User: The target is a HAD family phosphatase from Betaproteobacteria.

Target sequence: MQRPHPAAVLFDMDGLLIDSERVAIAAMDVAAAHIDWIVPQAVGQKLIGLGRDGGRVVLRDALGEAFPLEAFWQAWQSEYLARVAEGVSAKSGALDALVALRGAGIQAAVATSTHTPHALLKLEKAGLLAYFGAVVGREAVPNGKPAPDLYLEAARRLRVDAAHCWAFEDSLPGLTAATRSGAKTHWVPDIAEVAHGDLPIGVERIDSLHEITRWIG

Starting binder: SDRRRRRRQERLARDVLQAILAILTAALRRIQASSSLGEMLRILRSAKRATQALFDRNAQNISADDAEDIEDIMQEDALLFEEYIRSKR

Computed backbone of the complex, before any changes:
């Protein structure tokens, strides 16, 4: 299929470019075992993408006052950070897509809810960091997803109009943010649950980032 | 007024966090570019001192909750950098 090339491509990171959400879940299982507790998978999945205060609320609500929340949180973060520091894997199609974009002279940037130092480390360990002209972490903008700020700032750093970009996301807050920026937004489903009735208008579902390689050639 | 003071405190907290993360970002880029464990550790120690000093200068002018959040982020990032440096041994 022939598609007009975008001015640039704007990527989410966790659960889209890198397999960090699966790593977070695996680390959670280890942390729960360390404190002799079971955290049901459904509860654990709700924690993905939440900050410390939001996560505490979810854990307390689901598991009760007896749950050793602080010990669990510290064990989980310690295990997660150790795994990230050793390395996280690029998701299928991510590297090939970035190689194709670079070969076509199309810039790429990351717009992530993760803080910038963590994002840079994760992207380096996944072998992707060198492909991005900009990495915009959560702290770089006043409003996180679903506000468009991250995507607008990513486009600004590449000196392009977000309305002339493609964006790729796996979560509803991210899809909303990307769409609000004016970017042509693509949904790549992963662990995050998104009901089809909740998708912003104009979002195109694709199975994987391999589609970028096919489109660019 | 209390509303004006609270808005000023919230703005300062965001500015302080952004500045701390900018210091850590610059440090990480230098650590990523280094092949010397000694240099990596010196960069980390310098970043920890700088971020702590910045935090200390501002802590009394931000809410207790925001100060705790910023300290937690600083601690998490320091651990991440330590684990990263260890992984290069």
């Amino acid at each position: 299929m022939q598609r007009p090339h975008p001015a640039a491509v704007l990527f989410d990171m966790d659960g889209l470019l890198i397999d960090s959400e699966r790593v977070a879940i695996a680390a959670m299982d280890v942390a729960a075992a360390h404190i002799d507790w079971i955290v049901p998978q459904a509860v654990g999945q709700k924690l993905i993408g939440l900050g410390r205060d939001g996560g505490r609320v979810v854990l307390r609500d689901a598991l009760g006052e007896a749950f050793p929340l602080e010990a669990f949180w510290q064990a989980w973060q310690s295990e997660y950070l150790a795994r990230v520091a050793e390395g996280v894997s690029a998701k299928s199609g991510a590297l090939d897509a970035l190689v194709a974009l670079r070969g076509a002279g199309i810039q790429a940037a990351v717009a992530t809810s993760t803080h910038t130092p963590h994002a840079l480390l994760k992207l380096e360990k996944a072998g992707l960091l060198a492909y991005f002209g900009a990495v915009v972490g959560r702290e770089a903008v006043p409003n996180g997803k679903p506000a468009p700020d991250l995507y607008l700032e990513a486009a600004r750093r590449l000196r392009v109009d977000a309305a002339h970009c493609w964006a790729f996301e796996d979560s509803l807050p991210g899809l909303t943010a990307a769409t609000r920026s004016g970017a042509k937004t693509h949904w790549v489903p992963d662990i995050a649950e998104v009901a089809h009735g909740d998708l912003p208008i104009g979002v195109e579902r694709i199975d994987s980032l391999h589609e970028i390689t096919r489109w660019i050639g | 007024s209390d509303r004006r003071r609270r808005r000023r405190q919230e703005r300062l907290a965001r500015d302080v966090l952004q500045a701390i993360l900018a210091i850590l970002t610059a440090a990480l880029r230098r650590i990523q570019a280094s092949s010397s464990l000694g240099e990596m550790l010196r960069i980390l120690r310098s970043a920890k001192r700088a971020t702590q000093a910045l935090f200390d200068r501002n802590a009394q002018n931000i809410s207790a909750d925001d100060a705790e959040d910023i300290e937690d982020i600083m601690q998490e990032d320091a651990l991440l950098f330590e684990e990263y440096i260890r992984s290069k041994r």

Expert: All structures and binding effects discussed here are computed predictions, not experimental findings.

User: Would L21T/R29W bind any differently from the starting binder, our first reference?

Expert: No, predicted binding is essentially unchanged. On binder helix 1, T21 trades packing against target H115 for a hydrogen bond, and W29 reaches target L129. Binder Y84 loses its hydrogen bond to target E124, perhaps offsetting those gains.

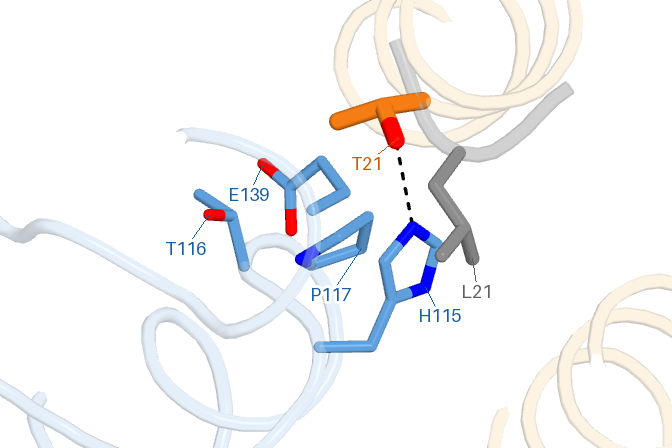
L21T beside target H115, T116, P117 and E139, with the old side chain gray, the new orange and target residues blue. Each close-up shows one of several predicted models, with close polar atoms joined by dashes; the discussion ignores those that don't recur across predictions.

User: Is L21H/E76D a poorer binder than the reference?

Expert: Yes, it is predicted to be poorer. H21 adds a hydrogen bond to target E139, and D76, on helix 3, rests against target L81. Binder L28 leaves target P117, but the contacts do not clearly explain the decline.

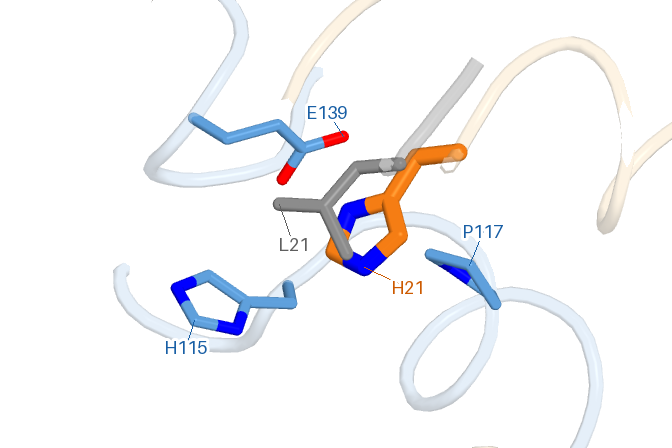
L21H with target H115, P117 and E139.

User: Is the L21K/T25Q/L80W mutant a stronger binder?

Expert: No, it is predicted to be far weaker, with no reliable placement on the target. In the reference, binder L21 covers target P117, T25 meets target T116, and L80 sits among target L81, H118 and L121. Added charge or bulk may fit poorly there.

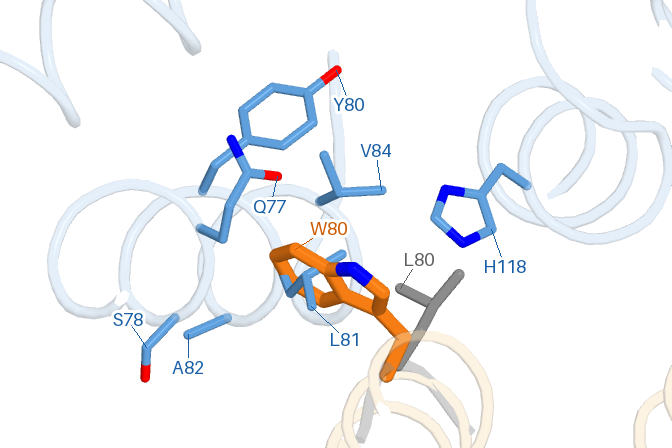
L80W overlaid on the reference pose, near target L81, V84 and H118.

User: Should T25S/D77N be considered a downgrade?

Expert: No, it is a predicted upgrade and becomes the reference. The smaller S25 only grazes target T116, while N77 gives up a charge and a hydrogen bond to target H118. Binder Q18 gains contact with target E139, but the improvement has no obvious structural explanation.

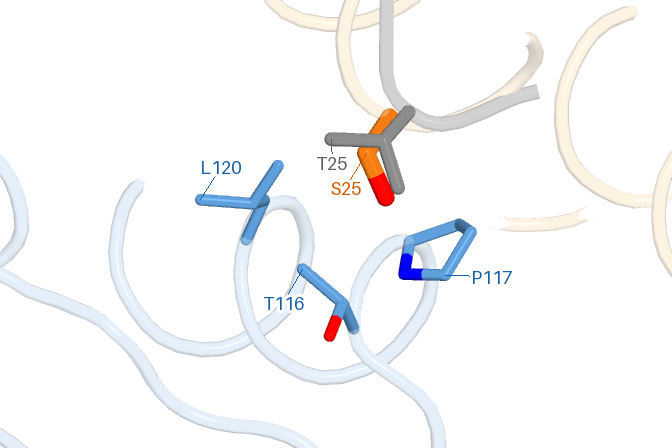
T25S with target T116, P117 and L120.

User: Might Q18N/Q32R/S87T bind more poorly?

Expert: Yes, much poorer binding is expected. R32 forms a salt bridge with target E124 but loses glutamine's hydrogen bond to the target L120 backbone. The shorter N18 scarcely reaches target E139, and T87 bonds to the backbone of target A85 instead of target K125. No single substitution can be blamed.

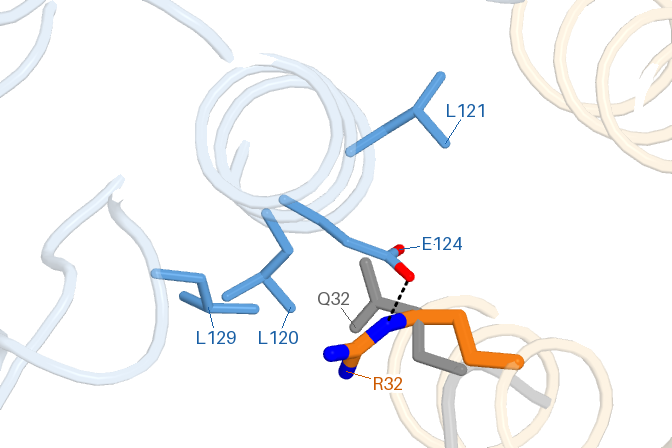
Q32R with target L120, L121, E124 and L129.

User: How would L41K/R45S/A59I change engagement with the target?

Expert: It leaves modelled engagement about the same. Binder positions 41 and 45 lie on helix 2 and 59 in a loop, without lasting target contact before or after.

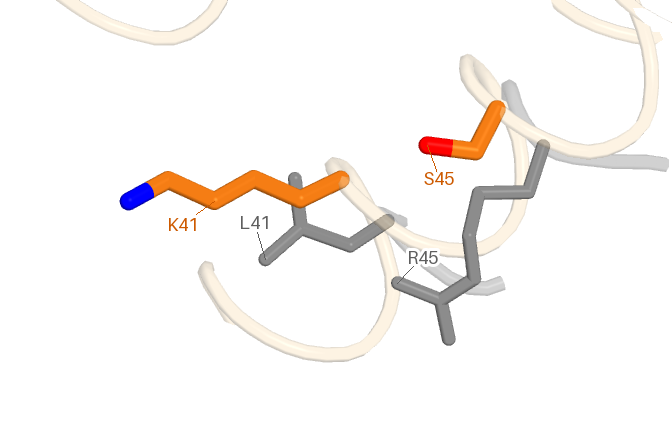
L41K and R45S, with no target residue close enough to draw.

User: Would S25M/R29A/Y84K bind any differently from the reference?

Expert: Yes, far more weakly, by prediction. K84 makes a salt bridge with target E124 but sacrifices the aromatic ring's packing against target L121 and K125. M25 presses against target P117 and L120, while binder A29 and L28 lose target L120. Lost nonpolar coverage plausibly outweighs the new charge pair.

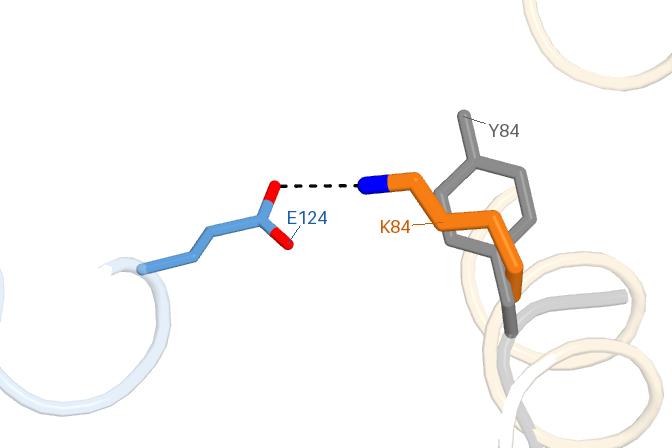
Y84K beside target E124, with the old binder overlaid on the new pose.

User: Is D69E/L80R a poorer binder?

Expert: Yes, far poorer in the prediction, which finds no dependable binding arrangement. Binder D69 has no stable contact in the reference, whereas L80 lies against target H118 and L121. Burying arginine's charge there is the likelier cause.

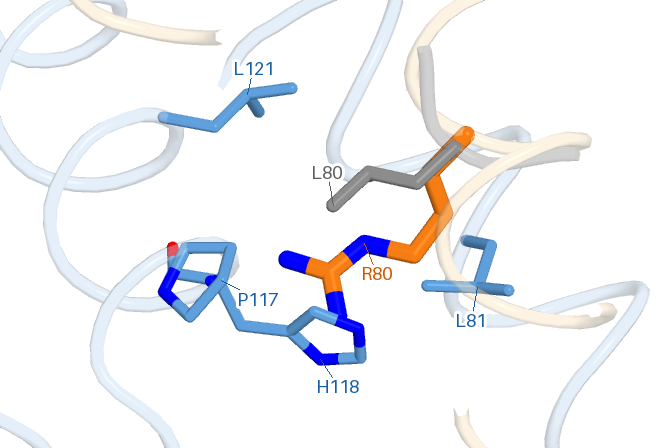
L80R overlaid on the reference pose, near target L81, P117, H118 and L121.

User: Is R14E/L28I/Y84L a stronger binder?

Expert: No, its computed binding is weaker. L84 loses tyrosine's hydrogen bond to target E124 and most of its packing, I28 loses target L121, and E14 drops a marginal contact with target P142. Thinner coverage of target L121 may be responsible.

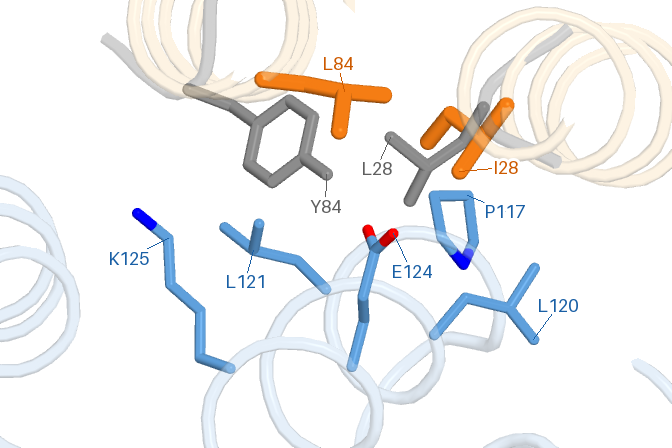
Y84L and L28I with target P117, L120, L121, E124 and K125.

User: Should R29F/Q32M/N77D count as a downgrade?

Expert: No, it is predicted to be a lateral move. F29 keeps contact with target L120, while M32 exchanges a backbone hydrogen bond there for packing against target L129. D77, like asparagine, merely brushes target P117 and H118. Nonpolar side chains seem acceptable at binder positions 29 and 32.

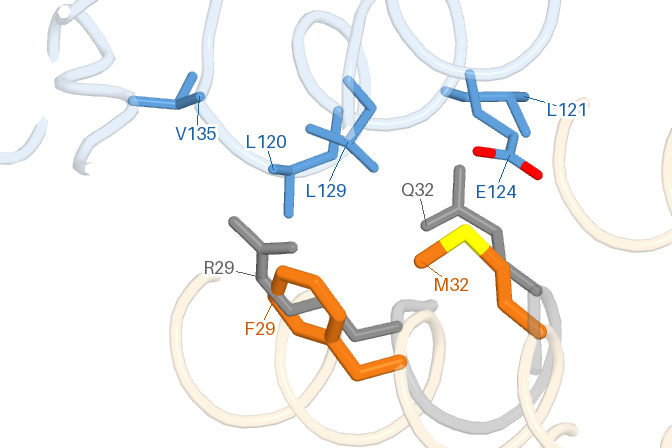
Q32M and R29F with target L120, E124 and L129.

User: Might L17Y/R29E/I73V bind more poorly?

Expert: Yes, much poorer binding is expected. Y17 gains a hydrogen bond to target H115, but the smaller V73 nearly loses that histidine. E29 still meets target L120, though binder L28 no longer does. An acid may be unwelcome beside that leucine, but its effect is not isolated.

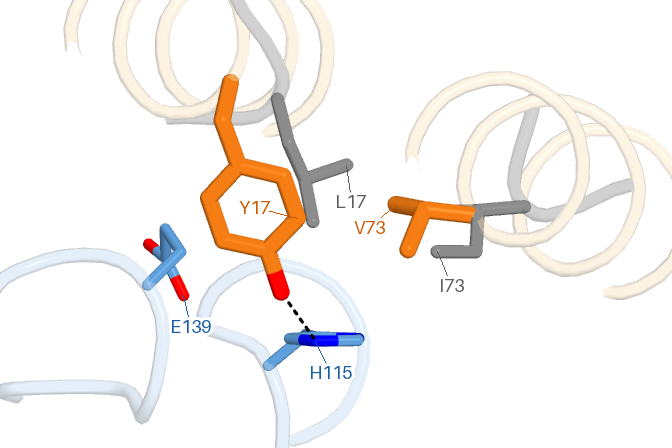
L17Y and I73V with target H115 and E139.

User: How would L21A/R29L/Q32I change engagement?

Expert: It strengthens predicted engagement, and this mutant becomes the reference. A21 releases target H115 but keeps P117 and E139. L29 rests on target L120, and I32 keeps target E124 while losing glutamine's hydrogen bond. Binder L17 and L24 gain packing, and N77 bonds to the target H118 backbone. A smaller residue alongside a more nonpolar surface may let helix 1 settle better.

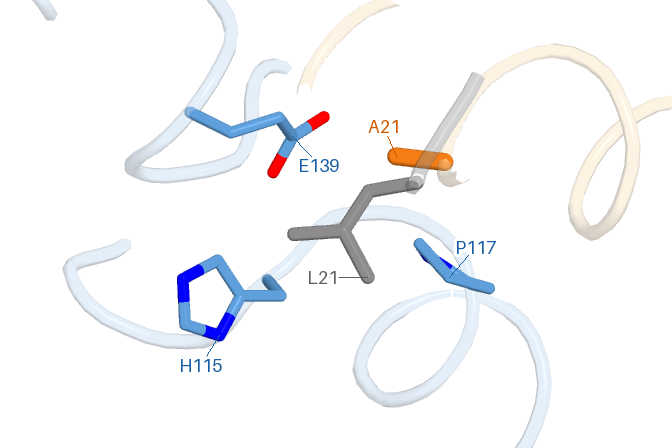
L21A with target H115, P117 and E139.

User: Would Q18F/I62M/D69E bind any differently?

Expert: No, essentially no differently in the prediction. F18 swaps a hydrogen bond to the target E139 backbone for packing against target A140, apparently an even trade. Binder positions 62 and 69 stay out of regular contact.

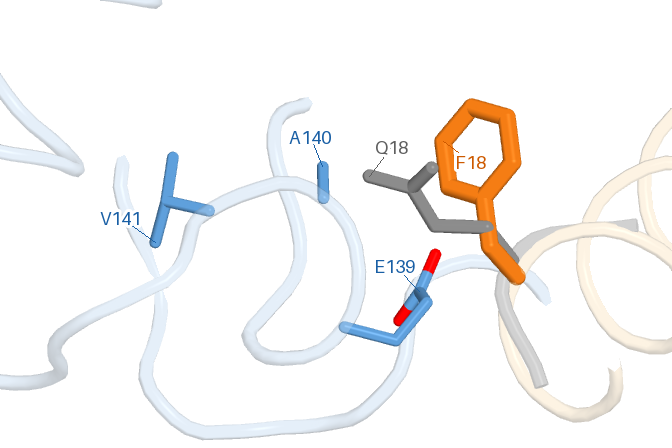
Q18F with target E139, A140 and V141.

User: Is R14E/E83Q a poorer binder?

Expert: No, it is modelled as equivalent. E14 loses a faint contact with target P142, and Q83 loosens contact with target A85, suggesting that both are peripheral.

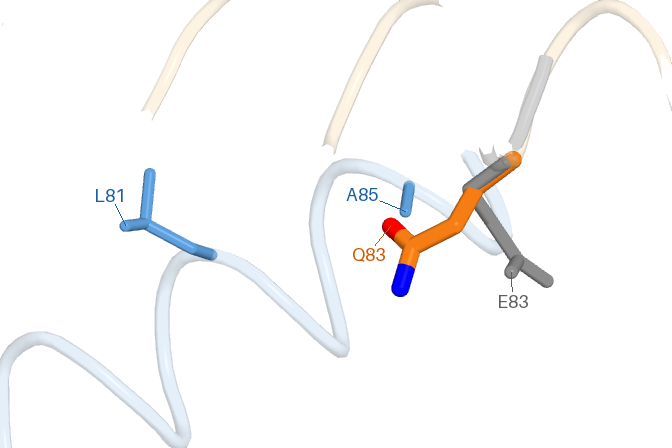
E83Q with target L81 and A85.

User: Is S25L/I73L a stronger binder?

Expert: No, it is predicted to be much weaker. L73 retains target H115, and L25 presses on target T116, P117 and L120, which serine only skims. Binder N77 and Y84 lose their hydrogen bonds to the target. Bulk at position 25 may act as a wedge, consistent with the glutamine and methionine mutants, though each carries other substitutions.

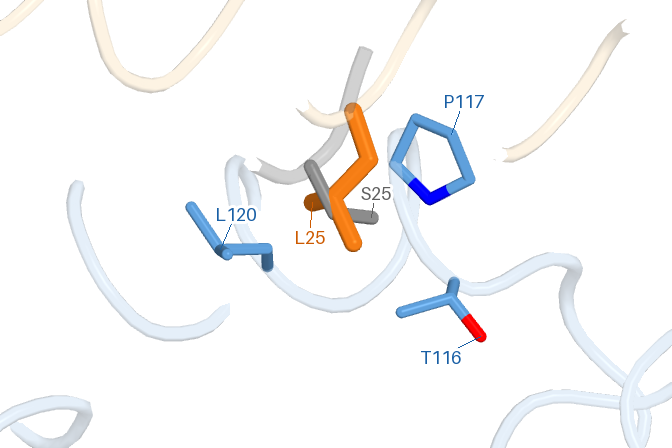
S25L with target T116, P117 and L120.

User: Is Q18D/I73V a downgrade from the reference?

Expert: No, predicted binding stays about level. D18 loses a backbone hydrogen bond and brings a like charge near target E139, while V73 keeps target H115. A new salt bridge between binder E68 and target R52 may compensate.

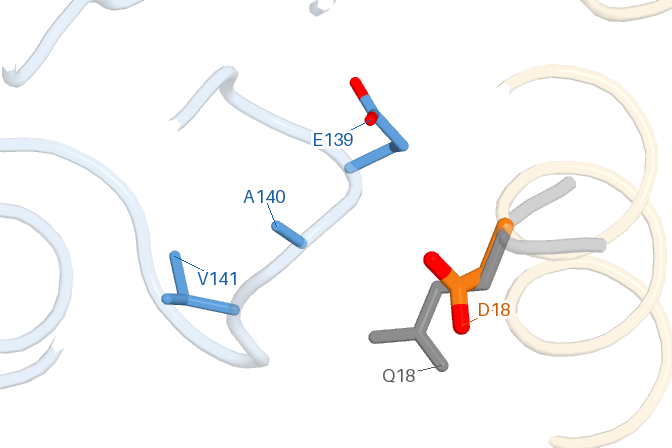
Q18D with target E139, A140 and V141.

User: Which design is best overall?

Expert: The best predicted binder carries T25S/D77N and L21A/R29L/Q32I, and its interface is modelled with confidence.

Final sequence: SDRRRRRRQERLARDVLQAIAAILSAALLRIIASSSLGEMLRILRSAKRATQALFDRNAQNISADDAEDIEDIMQENALLFEEYIRSKR

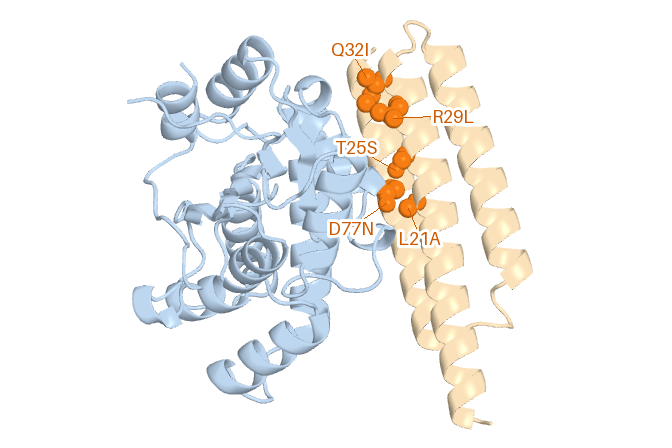
The final complex, with the target pale blue, the binder pale orange and side chains that differ from the start as orange spheres.

User: What does this target want from a binder?

Expert: The predictions favor nonpolar coverage of the target helix spanning P117 to K125. On binder helix 3, that means leucine at 80, against target L81, H118 and L121, and tyrosine at 84, covering target L121 and hydrogen bonding to target E124. Binder I73 and N77 add contacts at target H115 and H118.

On helix 1, they favor small residues at 21 and 25, near target P117, and nonpolar ones at 24, 28, 29 and 32. Binder positions 14, 18 and 83 appear more tolerant.

They argue against bulk at 25, charge or a large ring at 80, and trading the ring at 84 for a salt bridge or a smaller side chain. Because the substitutions come in groups, each preference remains an inference.